The target is YkuD, a putative L,D-transpeptidase from Bacillus subtilis. Its site consists mostly of loops and neighbouring strands.

Target sequence: MLTYQVKQGDTLNSIAADFRISTAALLQANPSLQAGLTAGQSIVIPGLPDPYTIPYHIAVSIGAKTLTLSLNNRVMKTYPIAVGKILTQTPTGEFYIINRQRNPGGPFGAYWLSLSKQHYGIHGTNNPASIGKAVSKGCIRMHNKDVIELASIVPNGTRVTINR

Starting binder, a helical miniprotein of 73 residues: QELSSSELRRVARRLLRQGPRGIRRLKRLLDEQMERSGGDDEEIEEFQHLFVEYLAAPADQREAFERYLAEPQ

Folding the sequences together gives this model.
Amino acid sequence: MLTYQVKQGDTLNSIAADFRISTAALLQANPSLQAGLTAGQSIVIPGLPDPYTIPYHIAVSIGAKTLTLSLNNRVMKTYPIAVGKILTQTPTGEFYIINRQRNPGGPFGAYWLSLSKQHYGIHGTNNPASIGKAVSKGCIRMHNKDVIELASIVPNGTRVTINR
Amino acid sequence: QELSSSELRRVARRLLRQGPRGIRRLKRLLDEQMERSGGDDEEIEEFQHLFVEYLAAPADQREAFERYLAEPQ
């Protein structure tokens, strides 16, 4: 199961929101949290595999506007993406793919992949002209053919590193 | 046919009760509302984000969107 290291400023509610689970489910998987939440503590996120059993890794470069898929630390593919505009920048850090929806439609195009950050995802688009630009409110946009391919390769639990 | 926020929430609740057909109709409605706004309506964008999160969530984790639809404006 996925193990998350609690960061300074985290709350039970913020962690549950980021992983799209209830606080009840989080407490059931981690009974020690009833005594409080401590930065540096490791907690279990129910419903997700151990990410280190997954050989894939996704690296996002905000500056280059690329998403790179690696298998066993070797680059397989690099995709062009749209990222957040200056006032609503795509968050940096370490995240995971936690759930997904095929054919969400509208602005999300052919696929939605939730990141372990509330309100953020990797998704398709109904505006392909936006790809390669910093124009979103923070989500990572891909061409529909690319996000379909990515979703077919990587499972939930896959690590996503987002850098400037 | 511009809808207020409260009207959109009421219609969304009704459509979600219709199962998969209602979900398809709600997707179309949201696209139409965004198109009428010229693609620049922050409230519709928020609705679309909450809705995609609802679609992606396991059934027992869909409370947030259902509460959002039920809350008064």
């Amino acid at each position: 199961m996925l193990t998350y290291q609690v960061k300074q400023g985290d709350t039970l509610n913020s962690i549950a929101a980021d992983f799209r689970i209830s606080t009840a489910a989080l407490l059931q998987a981690n009974p020690s949290l009833q005594a409080g939440l401590t930065a540096g503590q490791s907690i279990v996120i129910p419903g997700l595999p151990d990410p280190y059993t997954i050989p894939y890794h996704i690296a996002v470069s905000i500056g280059a506007k690329t998403l790179t898929l690696s298998l066993n630390n070797r680059v397989m593919k690099t995709y062009p993406i749209a990222v957040g505009k200056i006032l609503t920048q795509t968050p940096t850090g370490e995240f995971y793919i936690i759930n997904r929806q095929r054919n969400p439609g509208g602005p999300f195009g052919a696929y939605w992949l939730s990141l372990s950050k509330q309100h953020y995802g990797i998704h398709g688009t109904n505006n392909p002209a936006s790809i390669g630009k910093a124009v979103s409110k923070g989500c990572i946009r891909m061409h529909n053919k690319d996000v379909i391919e990515l979703a077919s390769i990587v499972p939930n639990g896959t690590r996503v590193t987002i850098n400037r | 046919q511009e809808l207020s926020s409260s009207e959109l929430r009421r219609v969304a609740r009704r459509l979600l009760r219709q199962g998969p057909r209602g979900i398809r109709r709600l997707k179309r409605l949201l696209d139409e509302q965004m198109e009428r706004s010229g693609g620049d309506d922050e409230e519709i964008e928020e609705f679309q984000h909450l809705f995609v999160e609802y679609l992606a969530a396991p059934a027992d984790q869909r409370e947030a969107f259902e509460r959002y639809l039920a809350e008064p404006q």

The site includes the target's glycine- and proline-rich loop from Pro104 to Phe108, the aromatic Trp112, and the positively charged Arg20 and Lys137. The binder meets it mainly with helix 3. All structures and outcomes here are computed predictions, so experiments might show different effects on binding.

## Design 1

What happens when L55S and Q61S put two serines in the binder?

Result: The design scores far below the start, which remains the running best. Leu55 in helix 3 rests against target Gln101, while loop residue Gln61 touches target Ile21 and hydrogen-bonds to the Ser22 backbone. Serines may be too short to replace them, but no reliable binding arrangement is predicted.

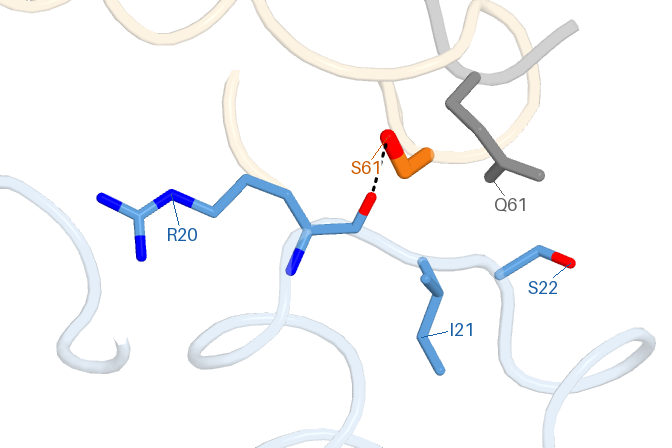
Q61S near target Arg20, Ile21 and Ser22, with the old side chain gray, the new one orange and target residues blue. These views use one predicted model apiece and draw its polar contacts as dashes; the discussion ignores those that don't recur across predictions.

## Design 2

How does Q48F, an aromatic ring in helix 3, fare?

Result: It scores above the start and becomes the running best. Gln48 touches target Pro107 and Phe108; Phe48 keeps both and also covers Gly105 and Gly106. A flat ring plausibly suits the backbone that glycines leave exposed. Elsewhere, binder Met34 reaches target Pro107, and binder Gln61 hydrogen-bonds to the target's Arg20 backbone.

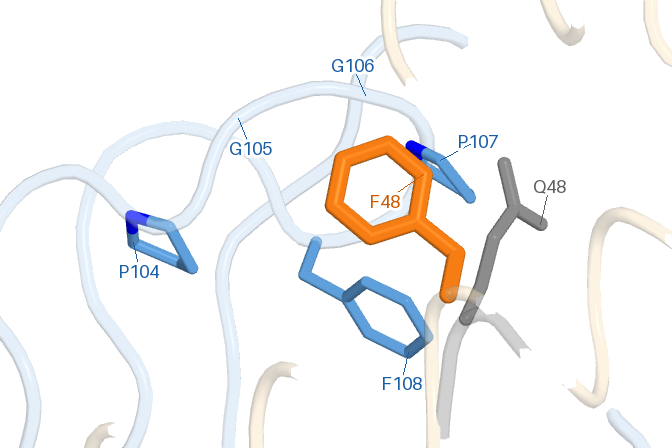
Q48F beside the target loop from Pro104 to Phe108.

## Design 3

What do K27H and M34F do in helix 2?

Result: The pair scores above the running best and is carried forward. Like Lys27, His27 touches target Pro104, but it adds a hydrogen bond to that residue's backbone. Phe34 extends methionine's contact with target Pro107 to Gly106. Among other shifts, binder Glu53 gains a hydrogen bond to target Ser114, and binder Gln61 loses its bond to Arg20. Better coverage of the loop may explain the gain, though neither change is tested alone.

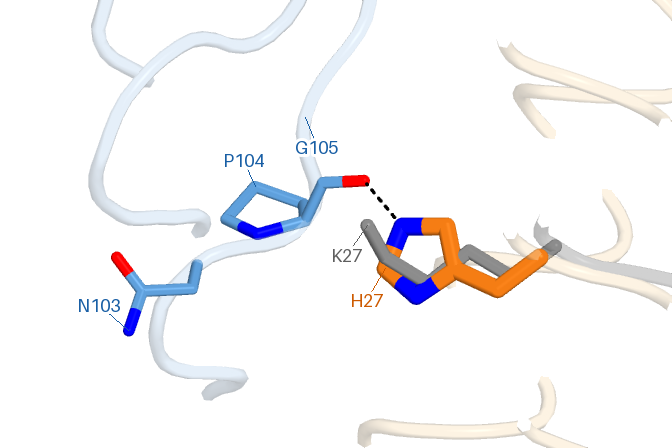
K27H beside target Asn103, Pro104 and Gly105.

## Design 4

How does helix 3 respond to F48Y and A56E?

Result: This design scores below the running best and is dropped. Tyr48 hydrogen-bonds to the target's Gly106 backbone but loses Phe108. Where Ala56 touches target Asn99 and Arg100, Glu56 forms a salt bridge with Arg20 and hydrogen bonds with Asn99 and Ser114. Meanwhile, binder His49 loses target Trp112 and His119, and binder Val52 loses Pro104. The new polar bonds may not repay the lost packing.

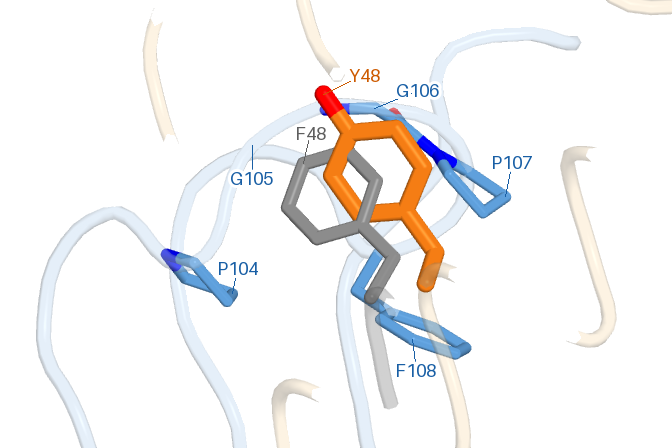
F48Y beside target Gly106, Pro107 and Phe108.

## Design 5

What follows from E42D in helix 3 and Q61R in the following loop?

Result: The design scores about level with the running best, which stays. Asp42 preserves glutamate's salt bridge with target Lys137. Arg61 still touches target Ile21, with its hydrogen bond moving from the Ser22 backbone to that of Pro46, apparently an even trade.

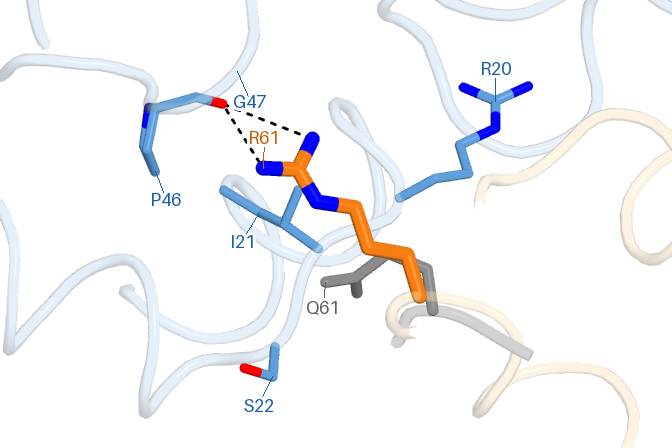
Q61R near target Ile21, Ser22 and Pro46.

## Design 6

What does E42D do alone?

Result: It scores about the same as the running best and is not kept. Both glutamate and the shorter aspartate pair with target Lys137, suggesting that either length serves.

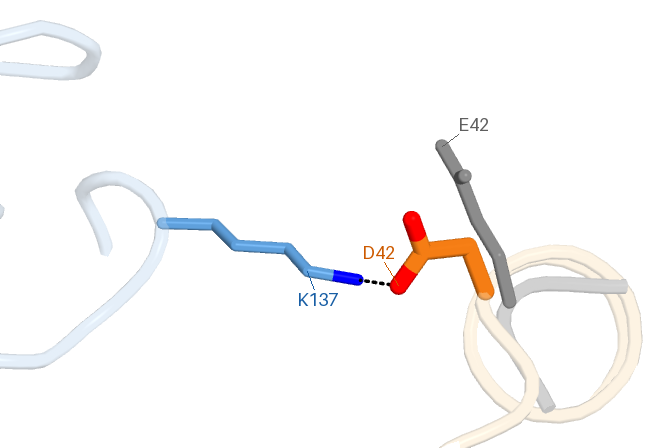
E42D beside target Lys137.

## Design 7

How do the large aromatics of E42Y and A57W fare?

Result: Together they score far below the running best and are discarded. Tyrosine removes the charge that pairs with target Lys137, and tryptophan adds bulk where the binder's loop residue Ala57 only grazes target Asn99. Either could be responsible, as the binder cannot be placed reliably.

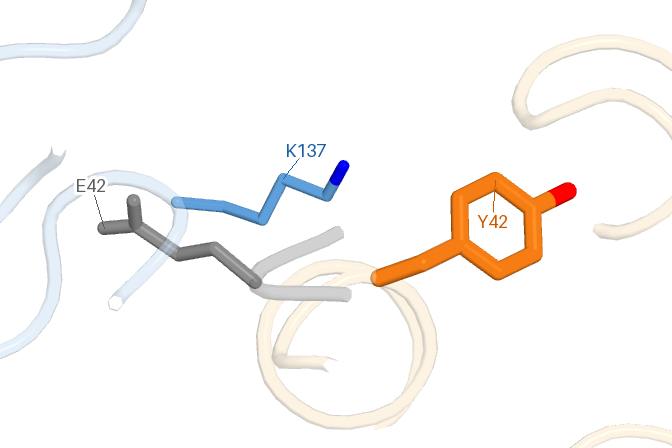
E42Y near target Lys137, with the old binder laid onto the new pose.

## Design 8

What is the effect of V52F in helix 3?

Result: The change scores far below the running best, so valine stays. Val52 nestles among target Pro104, Phe108 and Trp112. Phenylalanine is probably too large for that hydrophobic space, although there is no dependable model of its contacts.

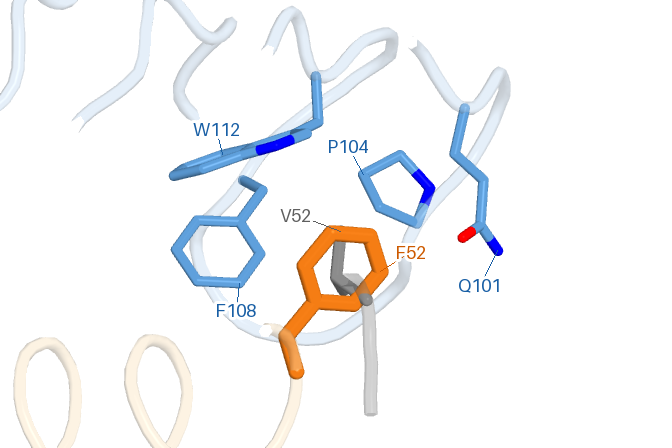
V52F among target Gln101, Pro104, Phe108 and Trp112.

## Design 9

What happens with F34V in helix 2 and E53Y in helix 3?

Result: This pair scores far below the running best, and neither change is kept. Phe34 covers target Gly106 and Pro107, while Glu53 pairs with target Arg20, touches Trp112 and hydrogen-bonds to Ser114. The new placement is uncertain, but losing the ring, the charge or both could explain the fall.

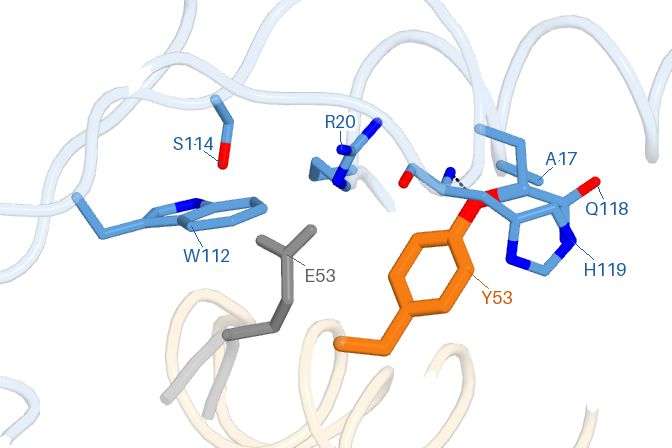
E53Y near target Arg20, Trp112 and Ser114.

## Design 10

How does the binder take F34P and P58N?

Result: It scores far below the running best, which stands. Proline removes the aromatic contact with target Gly106 and Pro107 and may distort helix 2. Replacing Pro58, which only brushes target Asn99, may loosen a binder loop. No trustworthy complex emerges to distinguish these possibilities.

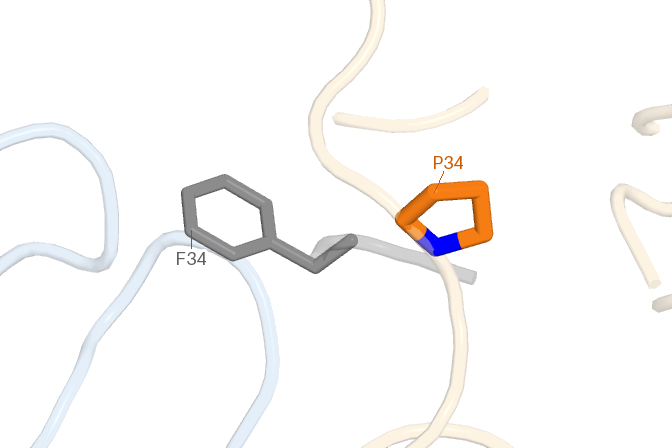
F34P with the old binder laid onto the new pose and no target residue close enough to draw.

## Design 11

What comes of H49Y in helix 3 with Q61E in the loop?

Result: The combination scores below the running best and is set aside. Tyr49 keeps histidine's contacts with target Phe108, Trp112 and His119, adding a hydrogen bond to the His119 backbone. Glu61 retains glutamine's contacts with target Ile21 and Ser22. Binder Ala56 loses target Asn99, but the contacts do not clearly explain the decline.

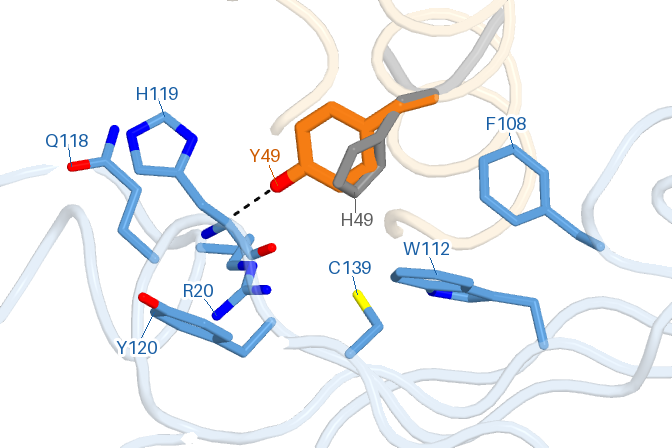
H49Y among target Phe108, Trp112 and His119.

## Design 12

What happens when E42D is joined by Y68R in helix 4?

Result: The design scores above the running best and replaces it. Asp42 keeps the salt bridge with target Lys137, and since E42D alone is neutral, Y68R probably supplies the gain. Tyr68 has no consistent target contact, whereas Arg68 lightly brushes target Gln118 and His119. Binder Phe65 now lies against target Arg20, so the benefit may be indirect.

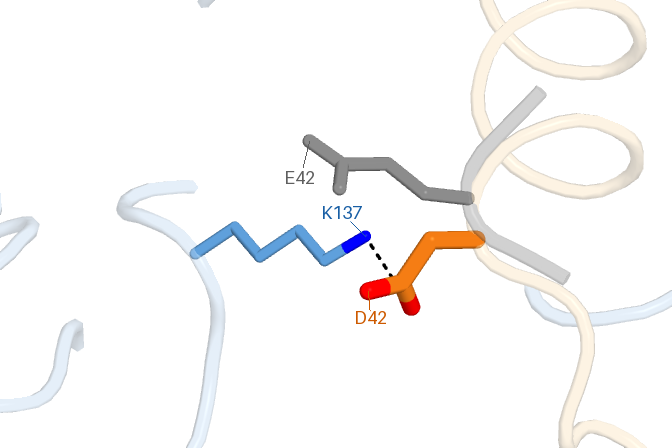
E42D next to target Lys137.

## Design 13

How do the shorter side chains of E45D and E53S fare in helix 3?

Result: They score far below the running best and are dropped. Glu45 touches target Pro107, and Glu53 pairs with target Arg20 while leaning on Trp112. Serine cannot form that salt bridge, and aspartate may fall short of Pro107, though the predicted complex is too uncertain to tell.

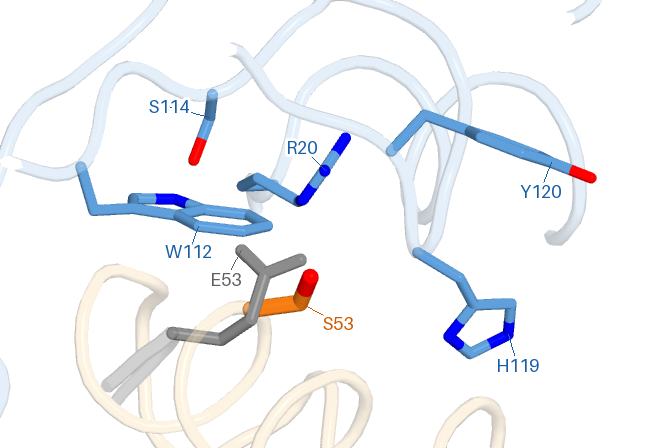
E53S near target Arg20, Trp112 and Ser114.

## Design 14

What do E45I and Q61H do together?

Result: This design scores below the running best and is not kept. Ile45 only skims target Pro107 and Phe108, whereas Glu45 sits against Pro107. His61 keeps glutamine's contact with target Ile21 and hydrogen-bonds to the Arg20 and Ser22 backbones, but binder Phe65 loses Arg20. Reduced packing at either place may account for the drop.

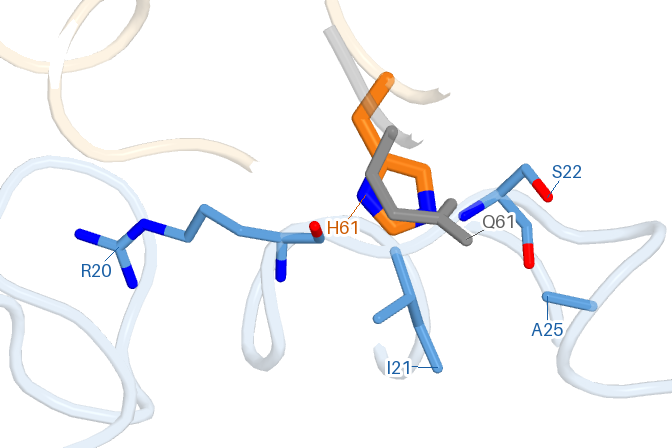
Q61H beside target Arg20, Ile21 and Ser22.

## Design 15

What happens when A56Q in helix 3 accompanies the reversal R68Y?

Result: The design scores far below the running best, which is retained. Gln56 trades alanine's contact with target Arg100 for contact with Gln101 and hydrogen bonds to Asn99 and Ser114. Tyr68 gives up arginine's light touch on target Gln118 and His119. Binder Asp42 loses its salt bridge with target Lys137, and binder His49 and Val52 lose packing against His119 and Pro104, respectively, though all three gain hydrogen bonds involving backbone. The larger residue at 56 may shift the helix, but the reversal may also contribute.

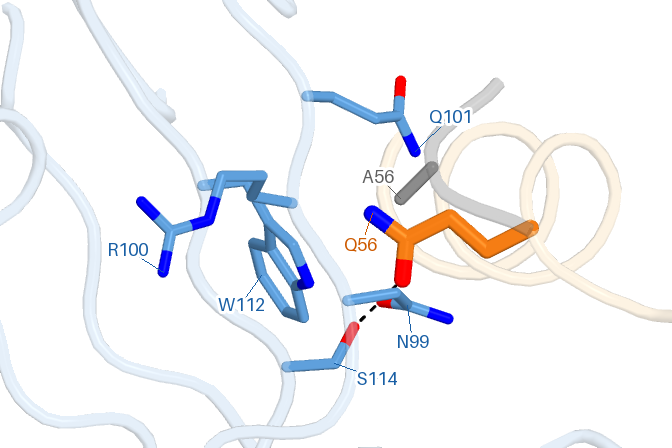
A56Q near target Asn99, Arg100, Gln101 and Ser114.

## What the predictions favor

The overall best is design 12, which carries K27H, M34F, E42D, Q48F and Y68R. It scores far above the start, and its interface is predicted with confidence.

Final sequence: QELSSSELRRVARRLLRQGPRGIRRLHRLLDEQFERSGGDDDEIEEFFHLFVEYLAAPADQREAFERRLAEPQ

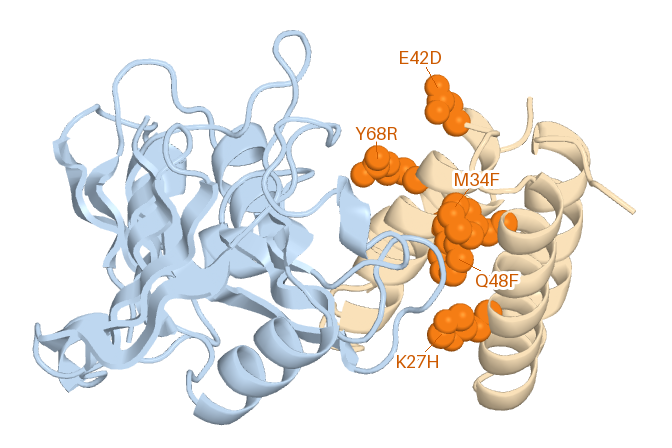
The whole final complex, with the target pale blue, the binder pale orange and side chains that differ from the start as orange spheres.

The predictions favor rings against the target's Pro104 to Phe108 loop: binder Phe48 most clearly, and His27 and Phe34 as a pair. They also favor a compact Val52, with His49 nearby, against target Phe108 and Trp112. Acids suit the target's positive charges, with either aspartate or glutamate at binder position 42 facing Lys137, and Glu53 facing Arg20. Binder Glu45, Leu55, Ala56, Gln61 and Phe65 complete the interface, and Arg68 appears helpful at its edge.

The clearest thing to avoid is a bulky ring at binder position 52. Paired changes also argue, less directly, against removing those acids, replacing Phe34 or enlarging Ala56. Extra hydrogen bonds do not reliably improve predicted binding, especially when existing packing is lost.